# A nanobody against a helical face of an IclR-ED domain

How do you cover a surface where greasy and charged side chains sit shoulder to shoulder? That was the problem posed by this site on a bacterial IclR-ED domain-containing protein, whose helices mix leucines with glutamates, lysines and arginine. Every structure and binding outcome here was computed, and nothing was measured.

The target sequence: MISRIGSRAPAYCTAVGKALLSELPTEQVLELLKRIPLEKRTEMTITDPIKLLEELRITKERGYAVDNEEHEEGIKCYAALIRDYGGDVAGAISITGLCREFDRTEELKKPRTTLIKIAAEISRALGYANKERD

The starting nanobody: QVQLQESGGGLVQAGGSLRLSCAASAALSSNFVMGWYRQAPGKERAAAAAASYSGITLAADSVKGRFTISRDNAKNTVYLQMNSLKPEDTAVYYCAAQTGGPYYLSYWGQGTQVTVSS

Modelled complex:
């Protein structure tokens, strides 16, 4: 499948985007929020900069990001970061699907838990040792 | 092992003003953003205002124009001037200091009650 070059979802309302933003120093995020309008795309989009800061804090603490219909109504996405041996972000992986399907399968197949586990396995293969407990 | 101590809460009538203060027990590095969160009865705690070390401030849409955050880096203290208070502003107000990024640190105060009567 070919990527849609030039088709960009705003970082503030995508799971991968929020995961990456949560890695920035908070002062840098505040500078970005002075420049970037948080436009509403759905009823779930975070449009208040202060609420976005809190969402990024939570994302960092729990170790994964969630796009809860914020980019597109009916669509949920989880994302987790991949780290290299030095602990720097090497990339991100995500899983996207219909909210109805995620809600139906979460208790049985645990797609969020599986995503987090896979991200950790890839990071270990890149030489990342688990840092202090999350 | 930084401790944050809030003060200035209390009971005030609608339309009134209060000034909250929050002092850190030790100097915080310039990577810390200090701010105020509030938790109204039956609600989740939500950020109200934040101030960077360099003087960048943000406020929640619900309090813009009424609340002003300021920060005195020499005193390791952040203030929240709350004007035109409404009953909806009734909450426990918590001070926080947070860095973000790969070396995340987060410190929280114990909270101070603000009650706005109609």
């Amino acid at each position: 499948m070919i990527s849609r070059i030039g088709s960009r979802a705003p970082a503030y309302c995508t799971a991968v985007g929020k995961a990456l933003l949560s890695e920035l120093p908070t002062e840098q995020v505040l500078e970005l929020l002075k420049r970037i309008p948080l436009e509403k795309r759905t009823e779930m989009t975070i449009t208040d900069p202060i609420k976005l800061l809190e969402e990024l804090r939570i994302t960092k603490e729990r170790g994964y990001a969630v796009d809860n219909e914020e980019h597109e109504e009916g669509i949920k996405c989880y994302a987790a970061l991949i780290r290299d041996y030095g602990g720097d972000v090497a990339g991100a992986i995500s899983i996207t699907g219909l909210c109805r399907e995620f809600d139906r399968t979460e208790e049985l197949k645990k797609p969020r838990t599986t995503l987090i586990k896979i991200a950790a396995e890839i990071s270990r293969a890149l030489g990342y040792a688990n840092k202090e407990r999350d | 092992q930084v401790q944050l101590q809030e003060s200035g809460g209390g009971l005030v009538q609608a339309g009134g003003s209060l000034r909250l203060s929050c002092a850190a027990s030790a100097a915080l590095s310039s990577n810390f953003v200090m701010g105020w969160y509030r938790q109204a009865p039956g609600k989740e705690r939500a950020a109200a205002a934040a101030a960077s070390y360099s003087g960048i401030t943000l406020a929640a849409d619900s309090v813009k124009g009424r609340f002003t955050i300021s920060r005195d880096n020499a005193k390791n203290t952040v203030y929240l001037q709350m004007n035109s208070l409404k009953p909806e502003d009734t909450a426990v107000y918590y001070c926080a200091a947070q860095t973000g990024g790969p070396y995340y640190l987060s410190y929280w105060g114990q909270g101070t009650q603000v009650t706005v009567s109609s």

Numbering runs sequentially along each chain, not by an antibody scheme. Each round made substitutions in the binder and was compared with the baseline, the best design up to that point.

## CDR2 and its neighbouring loops

We begin with Ile56 to Ser in CDR2 and Pro102 to Ser in CDR3, whose predicted effect on binding was neutral. Ile56 had rested against target Leu30, Glu31 and Lys34. Serine gave up the leucine but hydrogen-bonded to the other two, perhaps an even trade. Position 102 only grazed the target either way, and the baseline stayed.

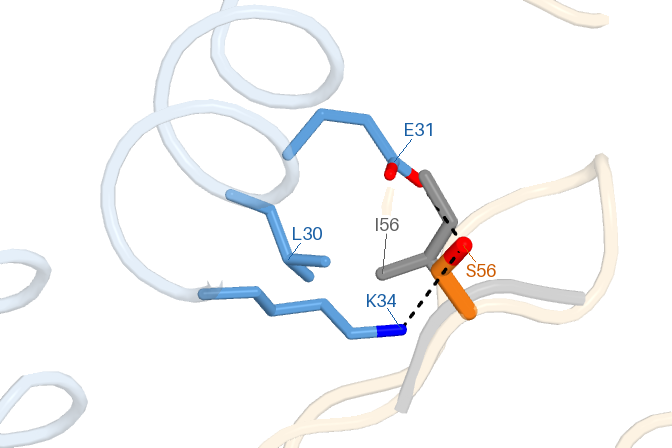
Ile56 to Ser beside target Leu30, Glu31 and Lys34, with the old side chain gray, the new one orange and target residues blue. These views use one predicted model apiece and draw its polar contacts as dashes; the discussion ignores those that don't recur across predictions.

Here's what Ser30 to Lys in CDR1 and Gly101 to Asp in CDR3 did: they lowered predicted affinity. The variant had no reliable placement and was dropped. Ser30 had been peripheral, whereas Gly101 hydrogen-bonded through its backbone to target Leu24 and Lys60. A side chain might crowd that close approach, though neither substitution was tested alone.

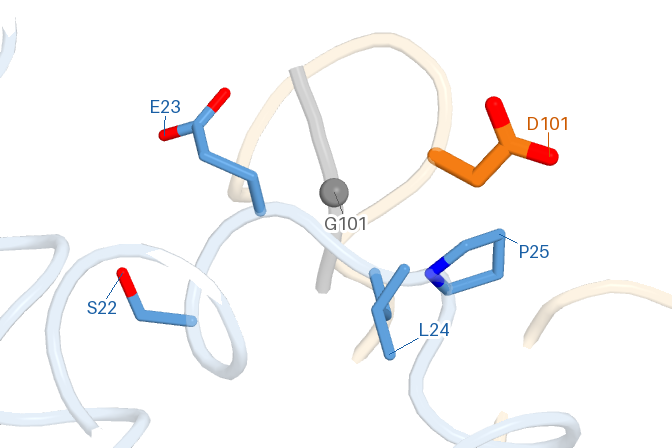
Gly101 to Asp, laid onto the earlier pose, near target Ser22, Glu23, Leu24 and Pro25.

The takeaway for Ile56 to Val was that modelled binding held steady. Although a carbon shorter, valine still reached target Leu30, Glu31 and Lys34, so isoleucine's extra length seemed dispensable. The baseline was unchanged.

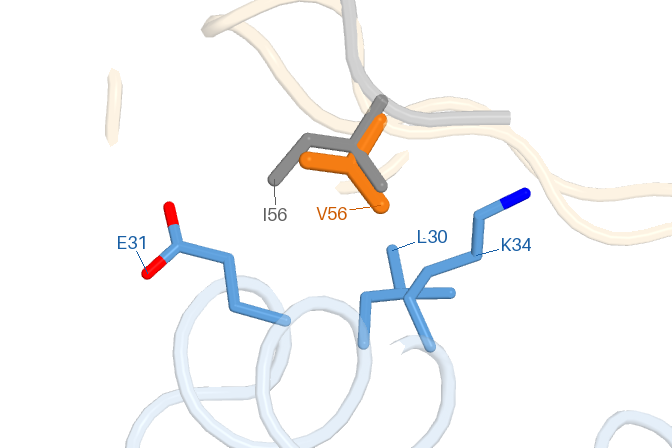
Ile56 to Val with target Leu30, Glu31 and Lys34.

Val33 to Ala, within CDR1, had a neutral influence on predicted binding. Valine had touched target Thr26 and Leu30, while alanine reached only Thr26. That hydrophobic contact with the leucine apparently counted for little, but with nothing gained, valine stayed.

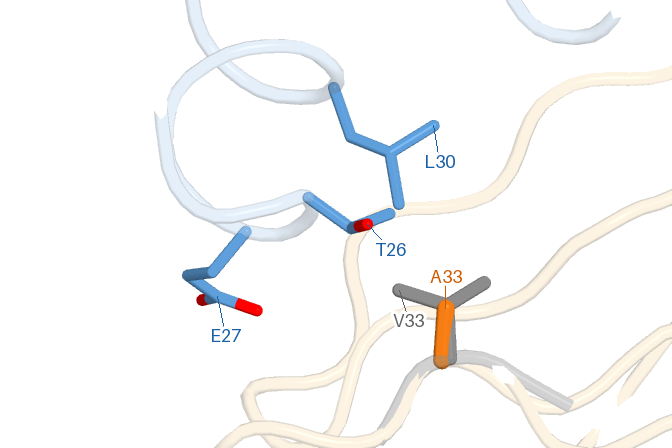
Val33 to Ala near target Thr26, Glu27 and Leu30.

As for Ser30 to Tyr, the binder was predicted to bind about as well as before. Like serine, the aromatic ring merely brushed target Glu27, suggesting that this CDR1 position lay too far out for bulk to matter. It was not kept.

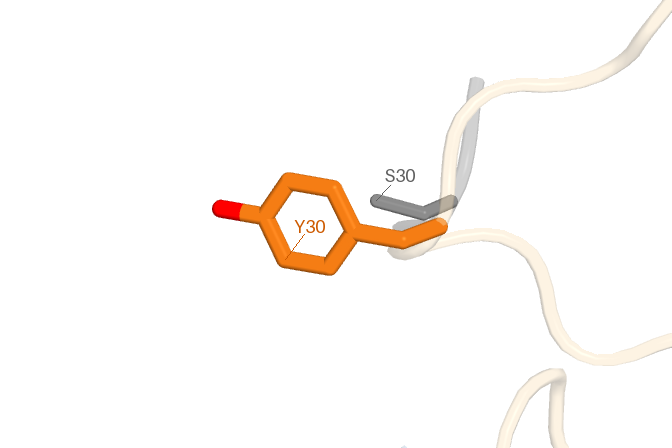
Ser30 to Tyr, with no target residue close enough to be drawn.

## Across the three binding loops

Put simply, Tyr104 to Phe with Ser106 to Glu, both in CDR3, made the binder stick more tightly in the prediction. Tyr104 had lain across target Arg57, Lys60 and Glu61, and phenylalanine kept the Arg57 contact. Ser106 had lacked a steady partner, but glutamate formed a salt bridge with that same arginine. Charge pairing is a plausible explanation, although the credit belongs to both substitutions together. They entered the baseline.

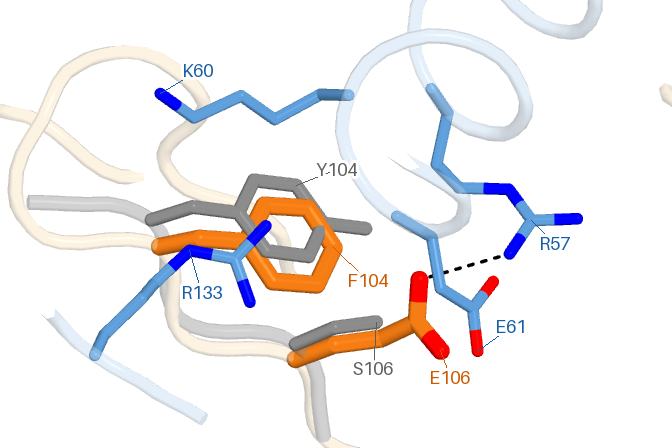
Tyr104 to Phe and Ser106 to Glu with target Arg57, Lys60 and Glu61.

The predicted effect of Ser54 to Asp in CDR2 with Gly101 to Ser was strongly negative. No dependable complex emerged, and the pair was discarded. Ser54 had hydrogen-bonded to target Glu27, which might repel an aspartate. And a second setback involving Gly101 suggested that its backbone bond to target Leu24 needed glycine's compactness.

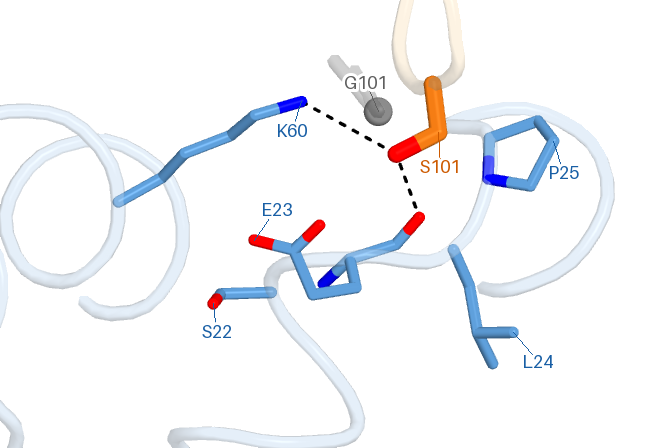
Gly101 to Ser near target Ser22, Glu23, Leu24, Pro25 and Lys60.

Here's what Ser52 to Thr in CDR2 and Gln98 to Asp in CDR3 did: they sharply lowered computed affinity. Ser52 had sat against target Glu27, and Gln98 had skimmed target Thr26 and Arg57. The variant's position on the target was uncertain, and those modest earlier contacts do not explain so large a loss. The baseline stood.

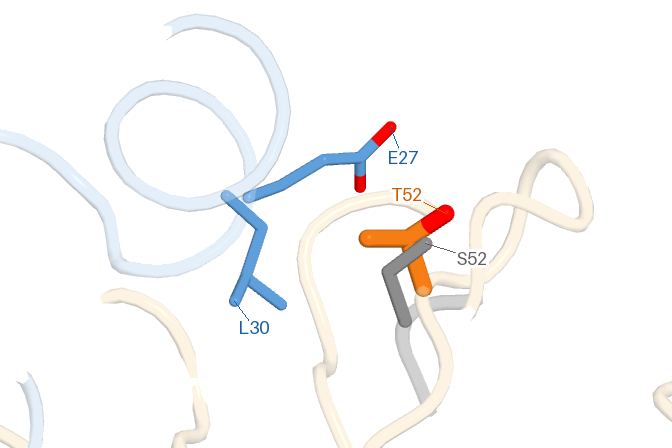
Ser52 to Thr beside target Glu27 and Leu30.

For Ser52 to Tyr with Thr99 to Gln in CDR3, the takeaway was that predicted binding deteriorated badly. Again the complex could not be modelled with confidence. A rigid ring might not have fitted beside target Glu27, or glutamine might have disturbed the backbone hydrogen bonding between Thr99 and target Thr26. Neither was kept.

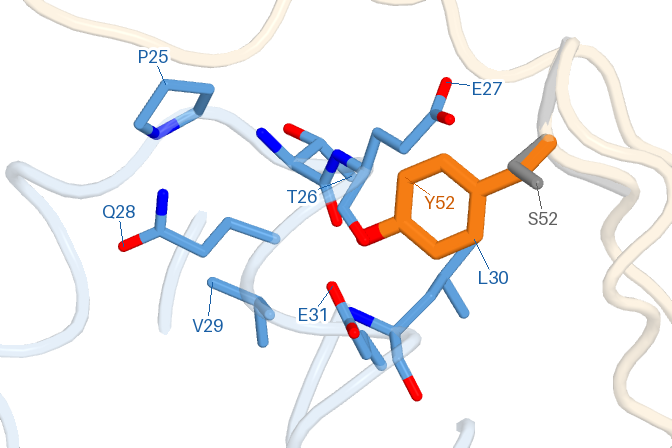
Ser52 to Tyr, laid onto the earlier pose, near target Thr26, Glu27, Leu30 and Glu31.

Ala50 to Gly in CDR2 with Pro102 to Leu strongly disfavored modelled binding. The variant found no convincing fit and was set aside. Ala50 had only grazed target Ile50 and Leu53, and Pro102 target Glu23 and Lys60, so lost contacts explain little. Glycine may have loosened the start of CDR2, or leucine may have suited its polar surroundings poorly.

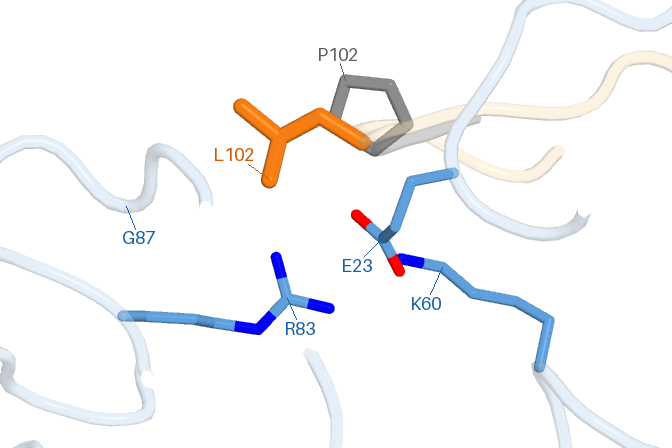
Pro102 to Leu near target Glu23, Lys60, Arg83 and Gly87.

As for Asn31 to Gly in CDR1, expected binding ended up much as before. Asparagine had no lasting contact in this baseline, and glycine came just within reach of target Glu27. With little lost or gained, asparagine remained.

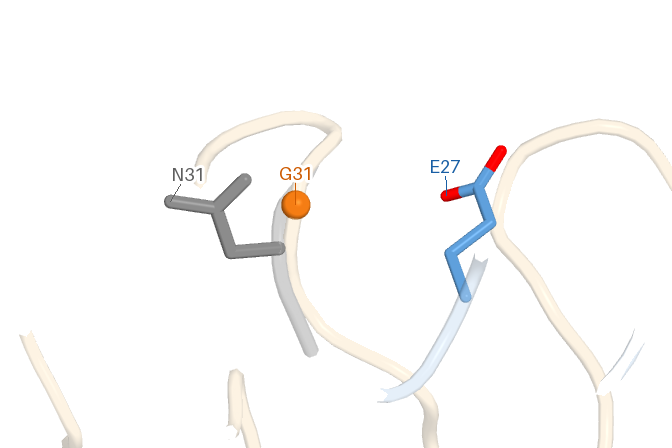
Asn31 to Gly near target Glu27.

## CDR3 and the hydrophobic patch

Put simply, Gly100 to Leu with Pro102 to Arg made the binder stick more tightly in the model. Leucine preserved glycine's backbone hydrogen bond to target Thr26 and added packing against that residue, Val29, Leu56 and Arg57. Where proline had made only glancing contact, arginine reached a target loop, hydrogen-bonding to the Gly86 backbone and forming a salt bridge with Asp88.

Elsewhere, binder Asn31, Tyr37 and Ser52 gained hydrogen bonds, while Thr99 lost its backbone pairing with target Thr26. Either hydrophobic burial or charge pairing could have driven the gain. Both substitutions were carried forward.

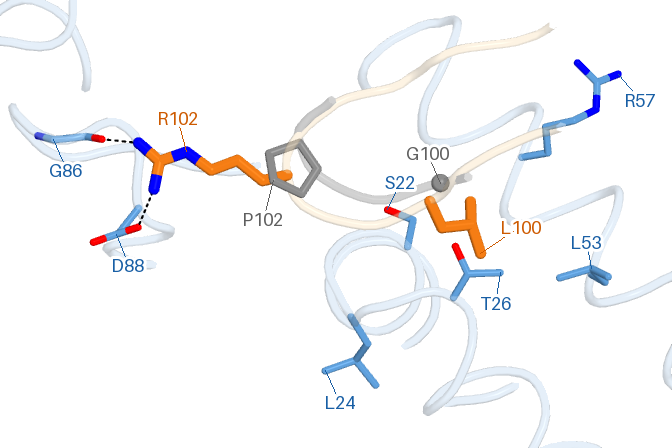
Gly100 to Leu and Pro102 to Arg with target Thr26, Leu53, Arg57, Gly86 and Asp88.

The computed effect of Tyr53 to Trp with Leu58 to Asn, both in CDR2, was severely negative. The variant had no trustworthy pose and was dropped. Tyr53 had bonded to target Glu27 through its backbone, while Leu58 had nestled against target Leu33, Pro49 and Ile50. A polar amide would suit that greasy patch poorly, though tryptophan's bulk could also have been responsible.

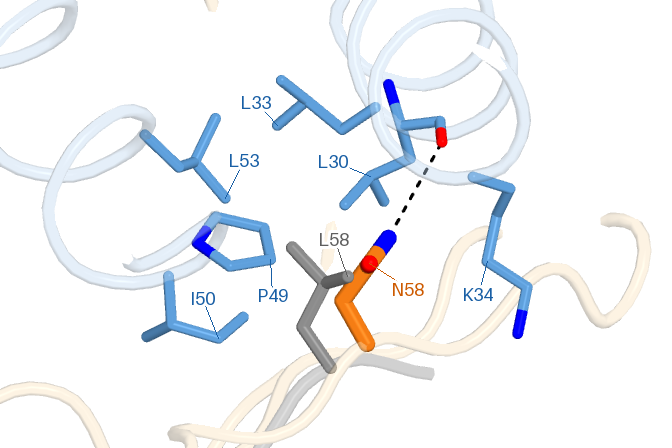
Leu58 to Asn among target Leu30, Leu33, Lys34, Pro49, Ile50 and Leu53.

Here's what Thr99 to Ile did: it left predicted affinity essentially unchanged. By now position 99 only skimmed target Thr26, and isoleucine did likewise. Neighbouring Leu100 lost contact with target Val29 and Leu56 at no evident cost, a caution against crediting that packing too heavily. Threonine stayed.

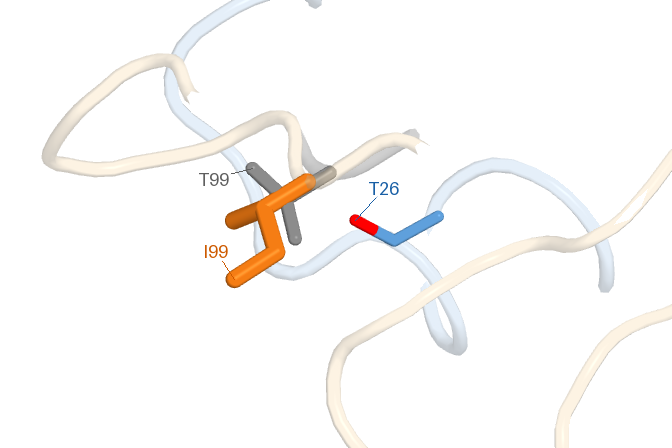
Thr99 to Ile beside target Thr26.

The takeaway for Gln98 to Phe was that predicted binding improved greatly. Glutamine had leaned on target Arg57, and phenylalanine kept that contact while also reaching target Leu53. An aromatic ring can cover both a leucine and the flat surface of an arginine, which probably suited this spot.

Binder Asn31 also bonded more extensively to target Thr26. The gain came despite binder Tyr37 and Leu100 losing contacts with target Arg57, and binder Arg45 lying close to that like charge. Here one substitution could take the credit, and it joined the baseline.

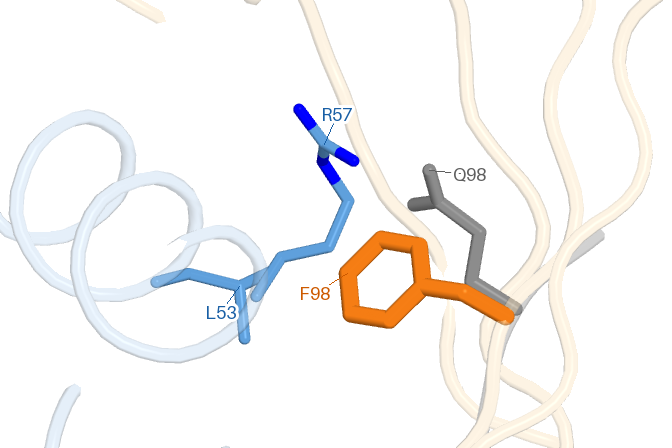
Gln98 to Phe with target Leu53 and Arg57.

## CDR2 beside target Glu27

Ser54 to Lys had a neutral influence on modelled binding. Serine had hydrogen-bonded to target Glu27. Lysine lay against it and bonded through the backbone, but formed no salt bridge, which may be why the opposite charge earned nothing. Serine was retained.

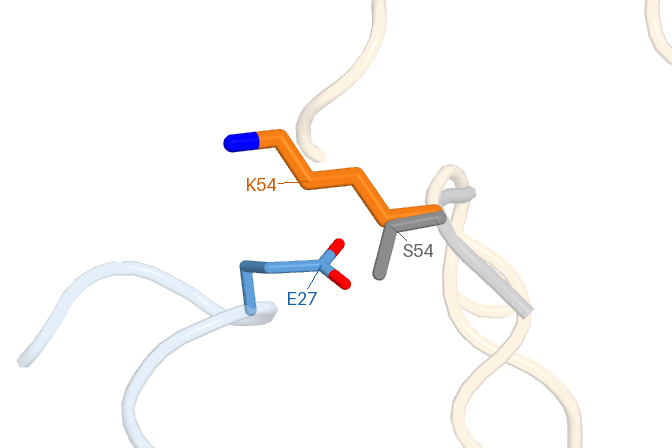
Ser54 to Lys beside target Glu27.

As for Ser52 to Glu, the binder was expected to bind about as well as before. Glutamate lost serine's hydrogen bond to target Glu27 and brought a like charge near it, yet packed against both Glu27 and Leu30. Binder Leu58 also reached target Leu30, perhaps compensating. So neither added size nor negative charge was ruled out here, although the baseline stayed.

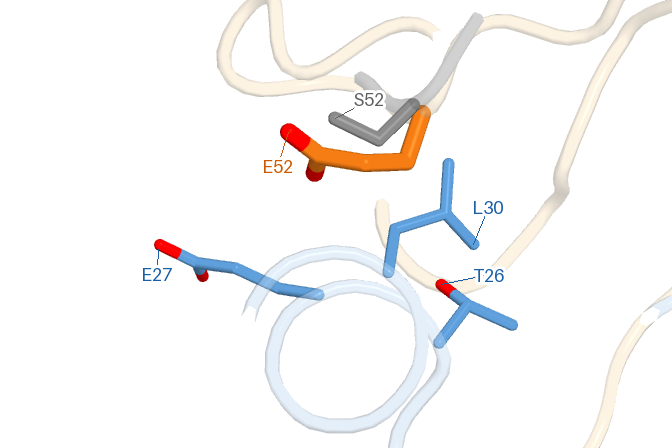
Ser52 to Glu near target Thr26, Glu27 and Leu30.

Put simply, Ala51 to Ser left the binder's predicted grip just as before. Both small residues had only marginal contact with target Leu30, and the added hydroxyl found no target partner. It was not adopted.

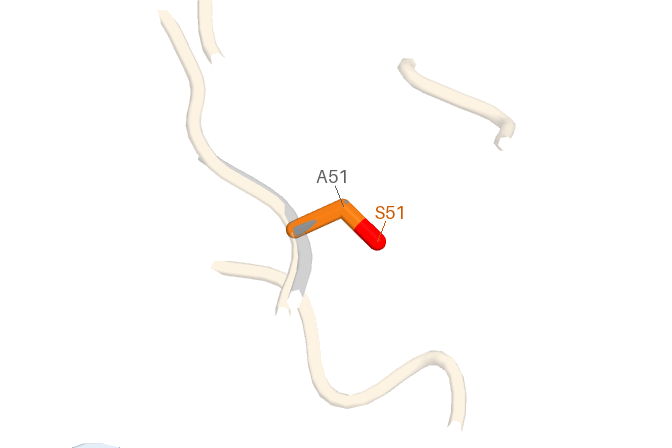
Ala51 to Ser, with no target residue close enough to be drawn.

## What this target wants

The best design carried Gln98 to Phe, Gly100 to Leu, Pro102 to Arg, Tyr104 to Phe and Ser106 to Glu, all in CDR3. It was predicted to bind far better than the start, with a confidently modelled interface.

Its sequence: QVQLQESGGGLVQAGGSLRLSCAASAALSSNFVMGWYRQAPGKERAAAAAASYSGITLAADSVKGRFTISRDNAKNTVYLQMNSLKPEDTAVYYCAAFTLGRYFLEYWGQGTQVTVSS

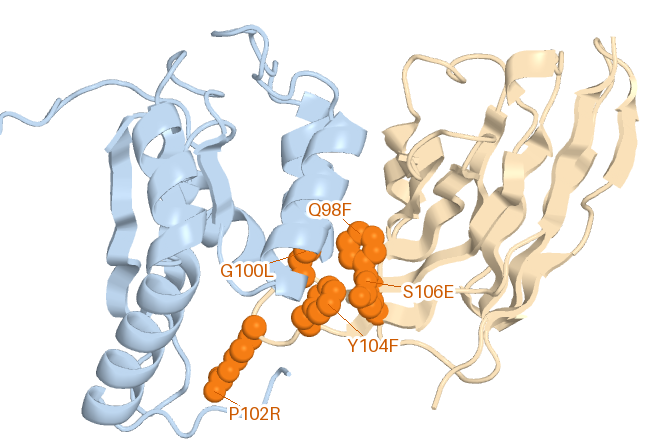
The final complex, with the target pale blue, the binder pale orange and side chains that differ from the start as orange spheres.

Most clearly, the predictions favored an aromatic ring at binder position 98, against target Leu53 and Arg57. They also favored two pairs whose members were never tested separately. Phe104 with Glu106 gave target Arg57 a ring and a countercharge. Leu100 with Arg102 offered a hydrophobic side chain to target Val29 and Leu56 and a long hydrogen-bond donor to the target's Gly86 backbone.

The predictions further supported keeping glycine at binder position 101, close to the target backbone, and a hydrophobic residue at 58, over target Leu33, Pro49 and Ile50. Side chains at 101 and a polar residue at 58 looked like things to avoid, as did aspartate at 54 or 98 and threonine or tyrosine at 52, though each warning came from paired substitutions. Binder positions 33, 51 and 56 tolerated the changes tried, with no predicted reward.